# Side-chain replacements in a minibinder against a universal stress protein

The target is a universal stress protein from Desulfovibrionales.

Target sequence: MKILAALDLTDNAKAVMQKAVEAAKQQNAQLVLLTVAEDFLDLGDVMDTAGVTDKLYKAAAQAVEAAKAVAKDAGVEAEGVVKQGVSPADLIVEYAGEIGAGLIVLGSRGKKGIERFLLGSVAGKIVTHAPCSVLVIR

Starting binder sequence: SDSEAVKERKRRLAIAAILRLEEKALKKGANKVVWIIDEEDDEETGLFTVEVLPILEYKDPKTGKIRREPSLLSLPELIAAAN

Backbone model:
């Protein structure tokens, strides 16, 4: 079984990592760590975006390598993957299907109280279209 | 207030219970399960709380219609349901 952890949808990547590592240990599963870097090349006709797009990819690559090291220190050898594009939800759903993931782990921050279980638009799209079960960390 | 060791134990128990309940749900015909976890340091009690909203999805094999069954659980309720 493969577990796909999407690390950069929200600012709670540490919690996402903790849950994904624990699930991988308990399931004896392969862990794949995914970072999605935004791509602004579609706005290139309005402004020069190549430098920003490249910096975001490099930052995502560094974040994935740091996350792999954290997983290794916790006893899990994880694969690290960077995807770049304009739709994080589509990239995550498509990749989960491509690798045959059995679980997606992702973050979705929101309001407190009675609205605490409402999902943001990216997380909601992933949950709706995912080919497998999804674990959402609030 | 809960120590960091107690919080970590609660986190690990939540994951174990989720994985066991998922296995049971899939065996009973769920198409997939969406799990939403909310963790909080409760300032009034000093306790680390875990709430989980499982949303079991069922797909009718004849029509393709999707039906969803949410049921909010505290950590003790989650563990009891997993046993």
């Amino acid at each position: 079984m493969k577990i796909l952890a999407a690390l950069d949808l929200t600012d709670n990547a540490k919690a996402v990592m903790q849950k994904a590592v624990e699930a991988a240990k308990q399931q004896n599963a392969q862990l794949v760590l995914l970072t999605v870097a935004e791509d602004f090349l579609d706005l290139g006709d309005v402004m020069d975006t190549a430098g920003v797009t490249d910096k975001l990819y490099k930052a995502a690559a560094q974040a994935v390598e740091a996350a792999k090291a954290v997983a290794k220190d916790a006893g899990v050898e994880a694969e690290g993957v960077v995807k770049q594009g304009v739709s994080p939800a589509d990239l995550i759903v498509e990749y989960a299907g491509e690798i045959g993931a059995g679980l997606i782990v992702l973050g979705s921050r929101g309001k407190k109280g009675i609205e605490r279980f409402l999902l943001g638009s990216v997380a909601g799209k992933i949950v709706t279209h995912a080919p497998c079960s999804v674990l959402v960390i609030r | 207030s809960d120590s960091e060791a107690v919080k970590e134990r609660k986190r690990r128990l939540a994951i174990a219970a989720i994985l066991r309940l998922e296995e049971k749900a899939l065996k009973k015909g769920a198409n997939k399960v969406v799990w939403i976890i909310d963790e909080e340091d409760d300032e009034e009690t000093g306790l680390f709380t875990v709430e989980v909203l499982p949303i079991l999805e069922y797909k009718d094999p004849k029509t393709g219609k999707i039906r969803r069954e949410p049921s909010l659980l505290s950590l003790p309720e989650l563990i009891a349901a997993a046993n």

All structures here are predicted, and each effect on binding is computed from them rather than measured.

## R to K at position 12

Replacing R with K at position 12, in the binder's first helix, makes predicted binding much stronger. Both residues rest against target E22 and share a backbone hydrogen bond with target Q26, but only arginine forms a salt bridge with E22. Losing a salt bridge does not explain a gain, though the slimmer lysine may fit more easily. This variant becomes the running best.

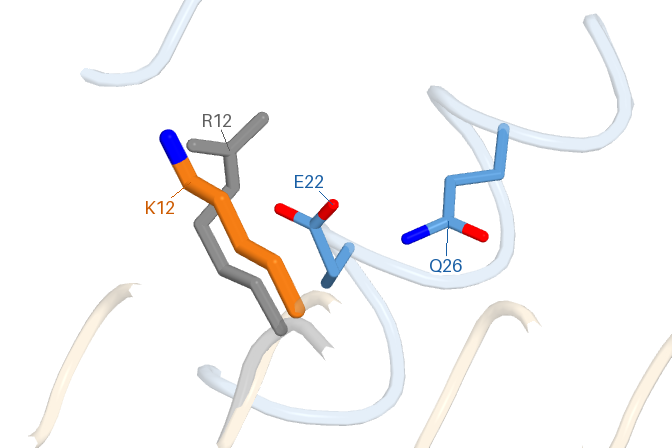
R to K at binder position 12 beside target E22 and Q26, with the old side chain gray, the new one orange and target residues blue. Here and below, any dashes link polar atoms that lie close in one sampled model; the text counts only contacts that most of the models share.

## W to F at position 35

With W to F at position 35, in the binder's first strand, predicted binding is stronger again. Like tryptophan, phenylalanine pairs through its backbone with target V134 and V136 and lies against L135. Binder E22 also settles closer against target S133. The smaller ring seems sufficient to cover L135, although the contacts give no clear reason for the gain. F35 joins K12 in the running best.

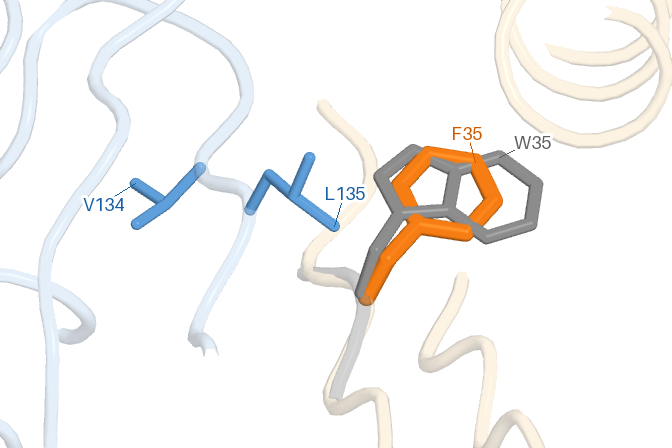
W to F at binder position 35, with target V134 and L135.

## A to Y at position 16, V to H at position 33 and I to D at position 37

Combining A to Y at position 16 in the first helix with V to H at position 33 and I to D at position 37 in the first strand gives much weaker predicted binding. The binder cannot be placed reliably, so its new contacts are unknown.

In the running best, A16 has a backbone hydrogen bond with target Q26, V33 and I37 pair with the target's strand, and I37 touches target K19, L135 and I137. Aspartate plausibly suits that largely nonpolar site poorly, but no single replacement can be blamed. None is kept.

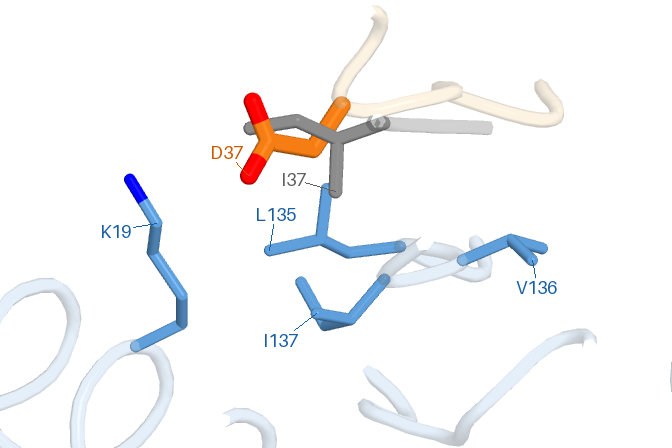
I to D at binder position 37, with target K19, L135, V136 and I137.

## R to G at position 11, I to E at position 15 and E to A at position 39

Predicted binding is much weaker when R to G at position 11 and I to E at position 15, both in the first helix, accompany E to A at position 39 in the first strand. Glycine removes a positive charge near target K19 and hardly reaches that residue, while alanine gives up the salt bridge to it. E15 still touches target K19, E22 and A23 and hydrogen-bonds to the A23 backbone, but binder K12 and A16 lose their bonds to target Q26.

A helix loosened by glycine, a charge at a nonpolar position and the missing salt bridge could each contribute. The variant is discarded.

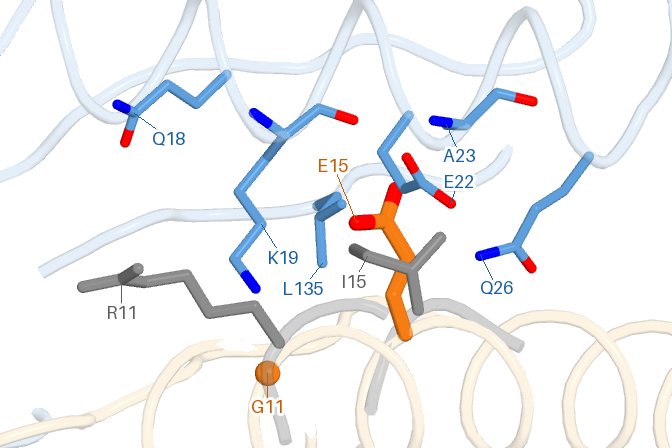
I to E at binder position 15 and R to G at position 11, with target Q18, K19, E22, A23, Q26 and L135.

## I to M at position 37

I to M at position 37, in the first strand, leaves predicted binding about the same. Methionine preserves the backbone pairing with target V136 and R138 and the contacts with K19 and I137. It loses L135, while binder R11 gains a hydrogen bond to target Q18. A flexible nonpolar chain appears to serve as well as a branched one. The running best retains I37.

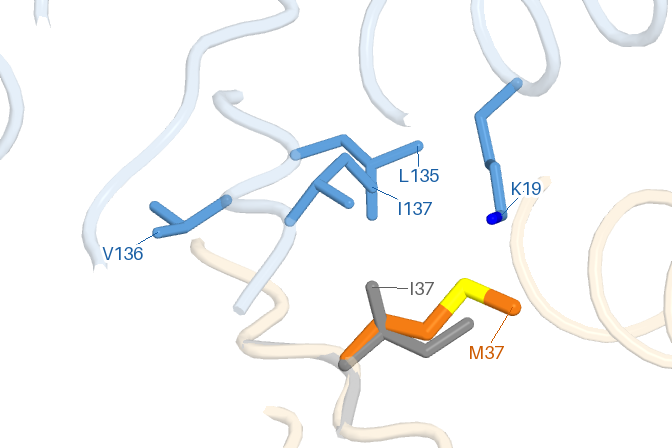
I to M at binder position 37, with target K19, L135, V136 and I137.

## K to D at position 12

Reversing the charge with K to D at position 12 in the first helix has little effect on predicted binding. Aspartate keeps the contact with target E22 and the backbone bond with Q26, despite bringing like charges together. Since aspartate matches lysine and arginine fares worse, charge pairing is unlikely to govern this position; avoiding arginine's bulk may matter more. K12 stays.

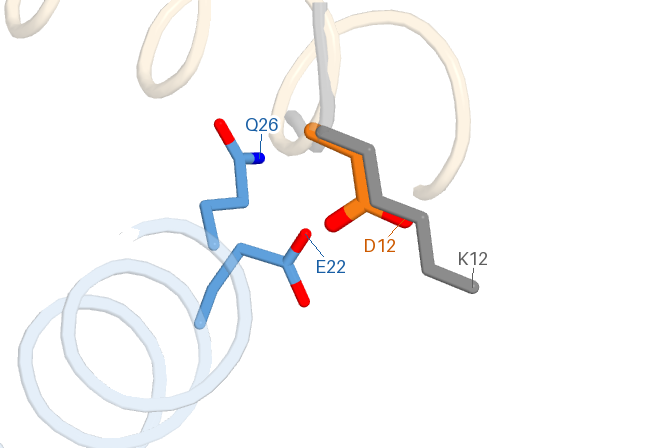
K to D at binder position 12, with target E22 and Q26.

## I to Q at position 15

Predicted binding is weaker after I to Q at position 15 in the first helix. Isoleucine spans target K19, E22, A23 and Q26. Glutamine adds a hydrogen bond to the K19 backbone but no longer touches A23 or Q26, and binder K12 loses contact with target E22. The new bond apparently cannot compensate for the lost nonpolar fit, a reading consistent with the earlier variant carrying E15. Isoleucine remains.

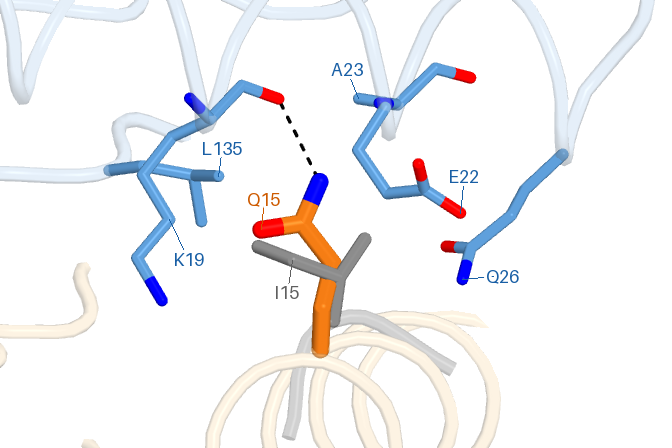
I to Q at binder position 15, with target K19, E22, A23, Q26 and L135.

## E to P at position 23

E to P at position 23, in the first helix, makes no appreciable difference to predicted binding. Neither residue has a lasting contact with the target, which probably explains the tolerance. Proline usually disrupts helices, so this result is no assurance that the fold is equally stable. It is not adopted.

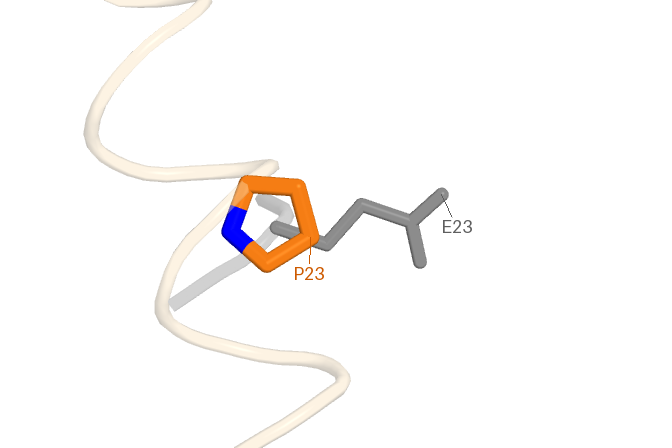
E to P at binder position 23, with no target residue near enough to draw.

## A to V at position 16, K to R at position 32 and I to H at position 36

A variant with A to V at position 16 in the first helix, plus K to R at position 32 and I to H at position 36 in the first strand, is predicted to bind much more weakly. No dependable arrangement of the complex emerges.

In the running best, A16 bonds with target Q26, K32 hydrogen-bonds to the backbone of target V127, T128 and A130, and I36 nestles among target F117, L119, V136 and R138. Polar histidine could disturb that mostly hydrophobic cluster, and arginine could misfit the lysine's site, but their effects cannot be separated from each other or from valine's. All are dropped.

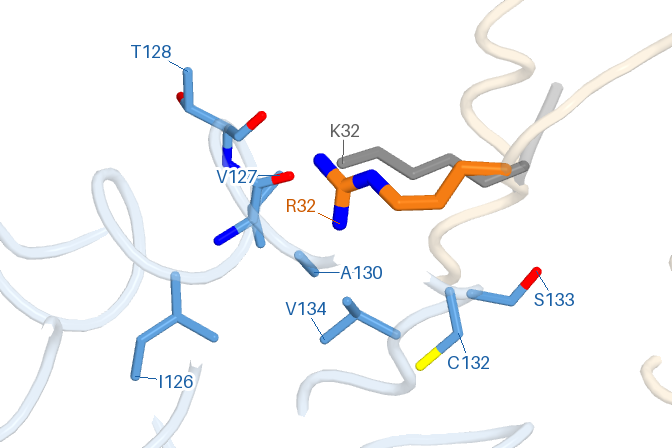
K to R at binder position 32, overlaid on the earlier design's pose, with target I126, V127, T128, A130, C132, S133 and V134.

## L to F at position 72

L to F at position 72, in the third strand, weakens predicted binding. Both side chains touch target F117, but with phenylalanine present, binder I36 loses target V136. New contacts from binder R11 to target Q18 and from binder V34 to target V134 do not make up the difference. The rigid ring may crowd the cluster around F117. The running best keeps leucine.

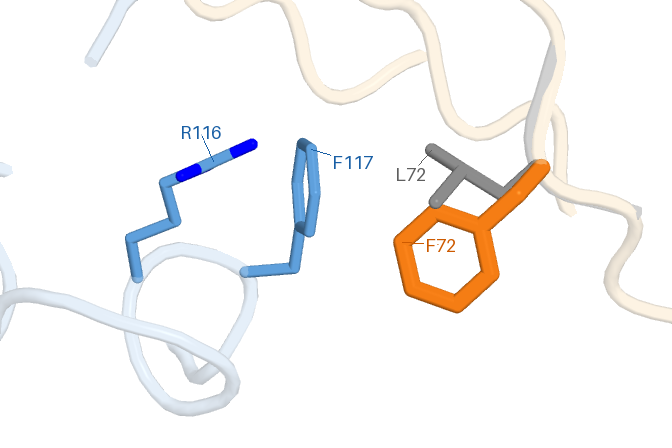
L to F at binder position 72, with target R116 and F117.

## E to I at position 22

Predicted binding holds steady with E to I at position 22 in the binder's first helix. Isoleucine still lies against target S133 but cannot make glutamate's hydrogen bond to it. That bond therefore seems dispensable, or is offset by nonpolar contact. The replacement is not carried forward.

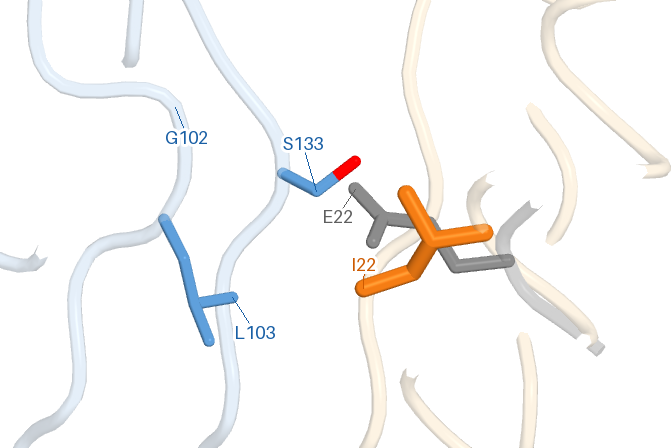
E to I at binder position 22, with target G102, L103 and S133.

## A to E at position 80

Introducing A to E at position 80, in the second helix, leaves predicted binding essentially unchanged. Neither side chain engages the target consistently, so the added charge presumably has little to act on. The running best is unaltered.

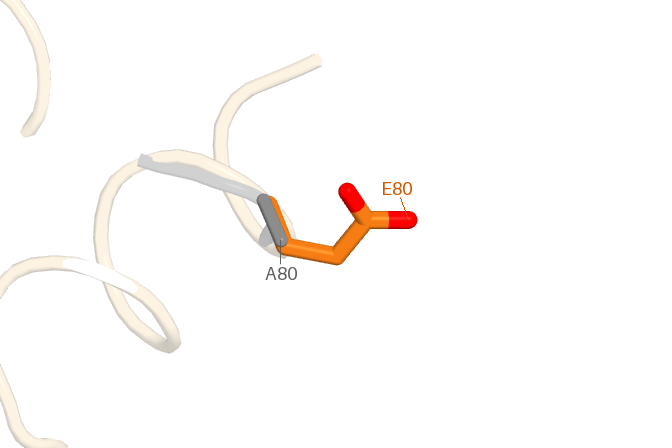
A to E at binder position 80, with no target residue near enough to draw.

## V to Q at position 33

With V to Q at position 33 in the first strand, predicted binding becomes much weaker. The backbone bonds with target S133 and V134 survive, and the losses appear farther along the strand: binder I36 leaves target F117 and L119, and binder D38 also leaves F117. A new salt bridge from binder E51 to target R138 does not rescue the variant.

Valine's branched side chain favors strand geometry and may hold this segment in position, which could also bear on the earlier variant containing H33. V33 is retained.

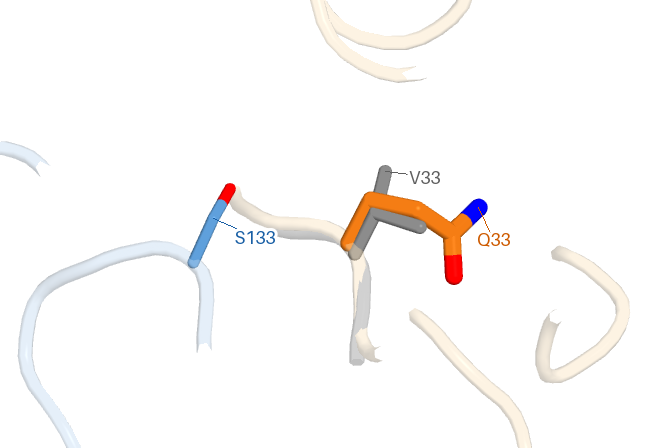
V to Q at binder position 33, with target S133.

## K to H at position 32

Much weaker predicted binding follows K to H at position 32 in the first strand. Histidine touches target C132 and S133 but loses lysine's hydrogen bonds to the backbone of V127, T128 and A130. Lysine's long chain and charged amine seem suited to the carbonyl oxygens where this target helix ends, and a short, largely neutral ring is a poor substitute. The earlier variant with R32 also fared badly, though alongside other replacements. K32 stays.

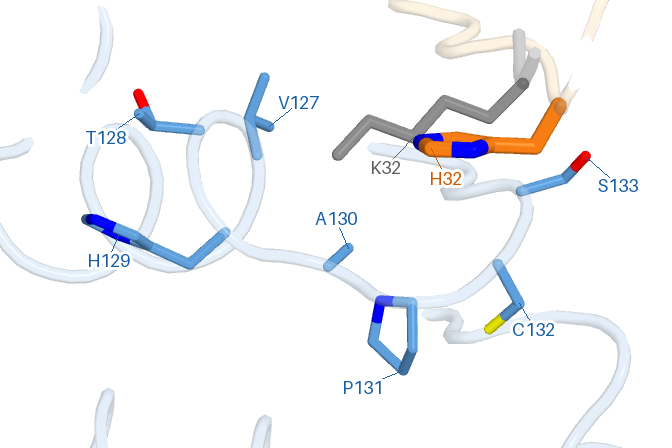
K to H at binder position 32, with target V127, T128, H129, A130, P131, C132 and S133.

## I to M at position 37, P to V at position 54 and S to N at position 74

Together, I to M at position 37, P to V at position 54 and S to N at position 74, in the first, second and third strands respectively, yield stronger predicted binding. As before, M37 keeps its backbone pairing and its contacts with target K19 and I137 but loses L135, and binder R11 gains target Q18. Positions 54 and 74 have no persistent target contact before or after.

Because M37 alone made little difference, the gain seems to require at least one of its companions. Valine may regularize the second strand by supplying the backbone NH that proline lacks, but no variant isolates this. All three replacements enter the running best.

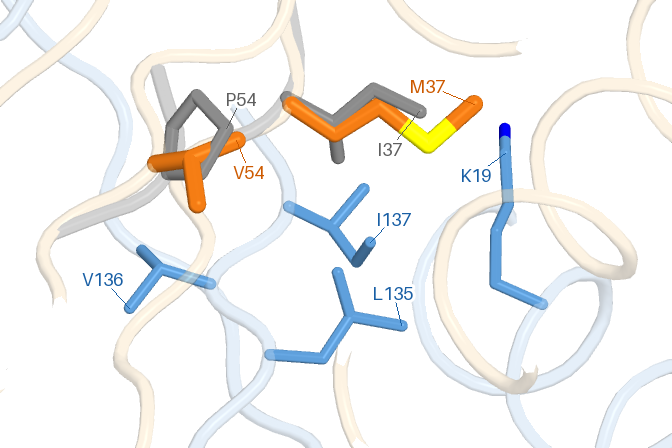
I to M at binder position 37 and P to V at position 54, with target K19, L135, V136 and I137.

## L to Y at position 19

L to Y at position 19, in the binder's first helix, gives comparable predicted binding. Tyrosine retains target A23 and Q27 and trades Q26 for M1. Elsewhere, binder M37 gains target L135, while binder D38 loses its salt bridge to target R138. The site appears to have room for a ring without benefiting from it, and L19 remains.

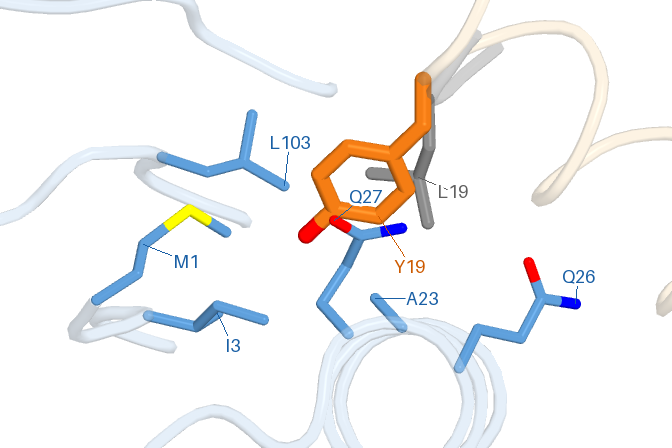
L to Y at binder position 19, with target M1, I3, A23, Q26, Q27 and L103.

## F to L at position 35

Predicted binding scarcely moves with F to L at position 35 in the first strand. Leucine reproduces the backbone pairing with target V134 and V136 and the contact with L135. Taken with the tryptophan result, this suggests that moderate hydrophobic bulk matters more than aromaticity. The running best keeps F35.

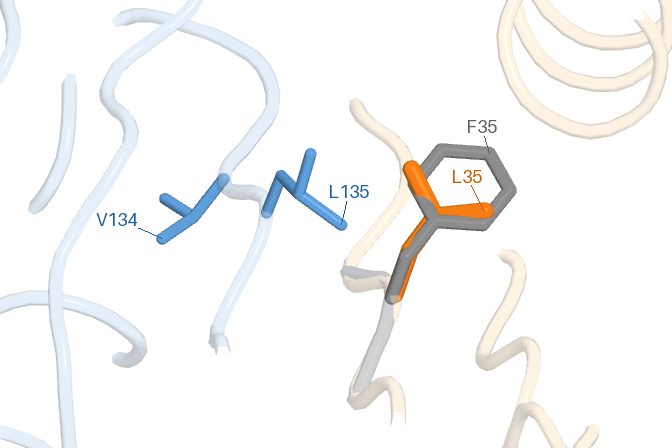
F to L at binder position 35, with target V134 and L135.

## The final design and what the target favors

The best design overall carries K12, F35, M37, V54 and N74. Its interface is modelled with confidence, and its predicted binding is much stronger than that of the starting binder.

Final binder sequence: SDSEAVKERKRKLAIAAILRLEEKALKKGANKVVFIMDEEDDEETGLFTVEVLVILEYKDPKTGKIRREPSLLNLPELIAAAN

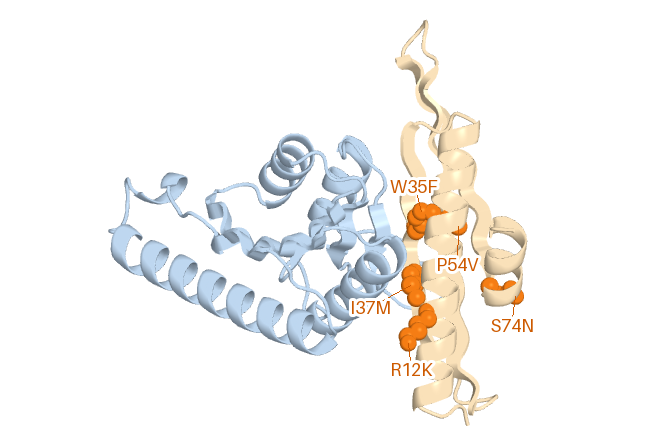
The final complex, with the target pale blue, the binder pale orange and side chains that differ from the start as orange spheres.

The predictions favor a binder strand that pairs with the target from V134 to R138. Along it, they prefer lysine at position 32 to reach the backbone of target V127, T128 and A130, valine at 33, phenylalanine or leucine at 35, and isoleucine or methionine at 37. Binder I36, L53 and L72 gather around target F117, while binder D38, E39 and E51 form salt bridges with target R116, R138 and K19. Apart from L72, these supporting residues are not tested individually.

On the binder's first helix, the predictions favor nonpolar isoleucine at position 15 against the target helix from K19 to Q26, with leucine or tyrosine at 19. Position 12 accepts lysine or aspartate, and positions 22, 23 and 80 tolerate the replacements tried. The choices to avoid, on these predictions, are bulkier residues such as R12, W35 and F72, polar glutamine at 15 or 33, and histidine in place of the lysine at 32.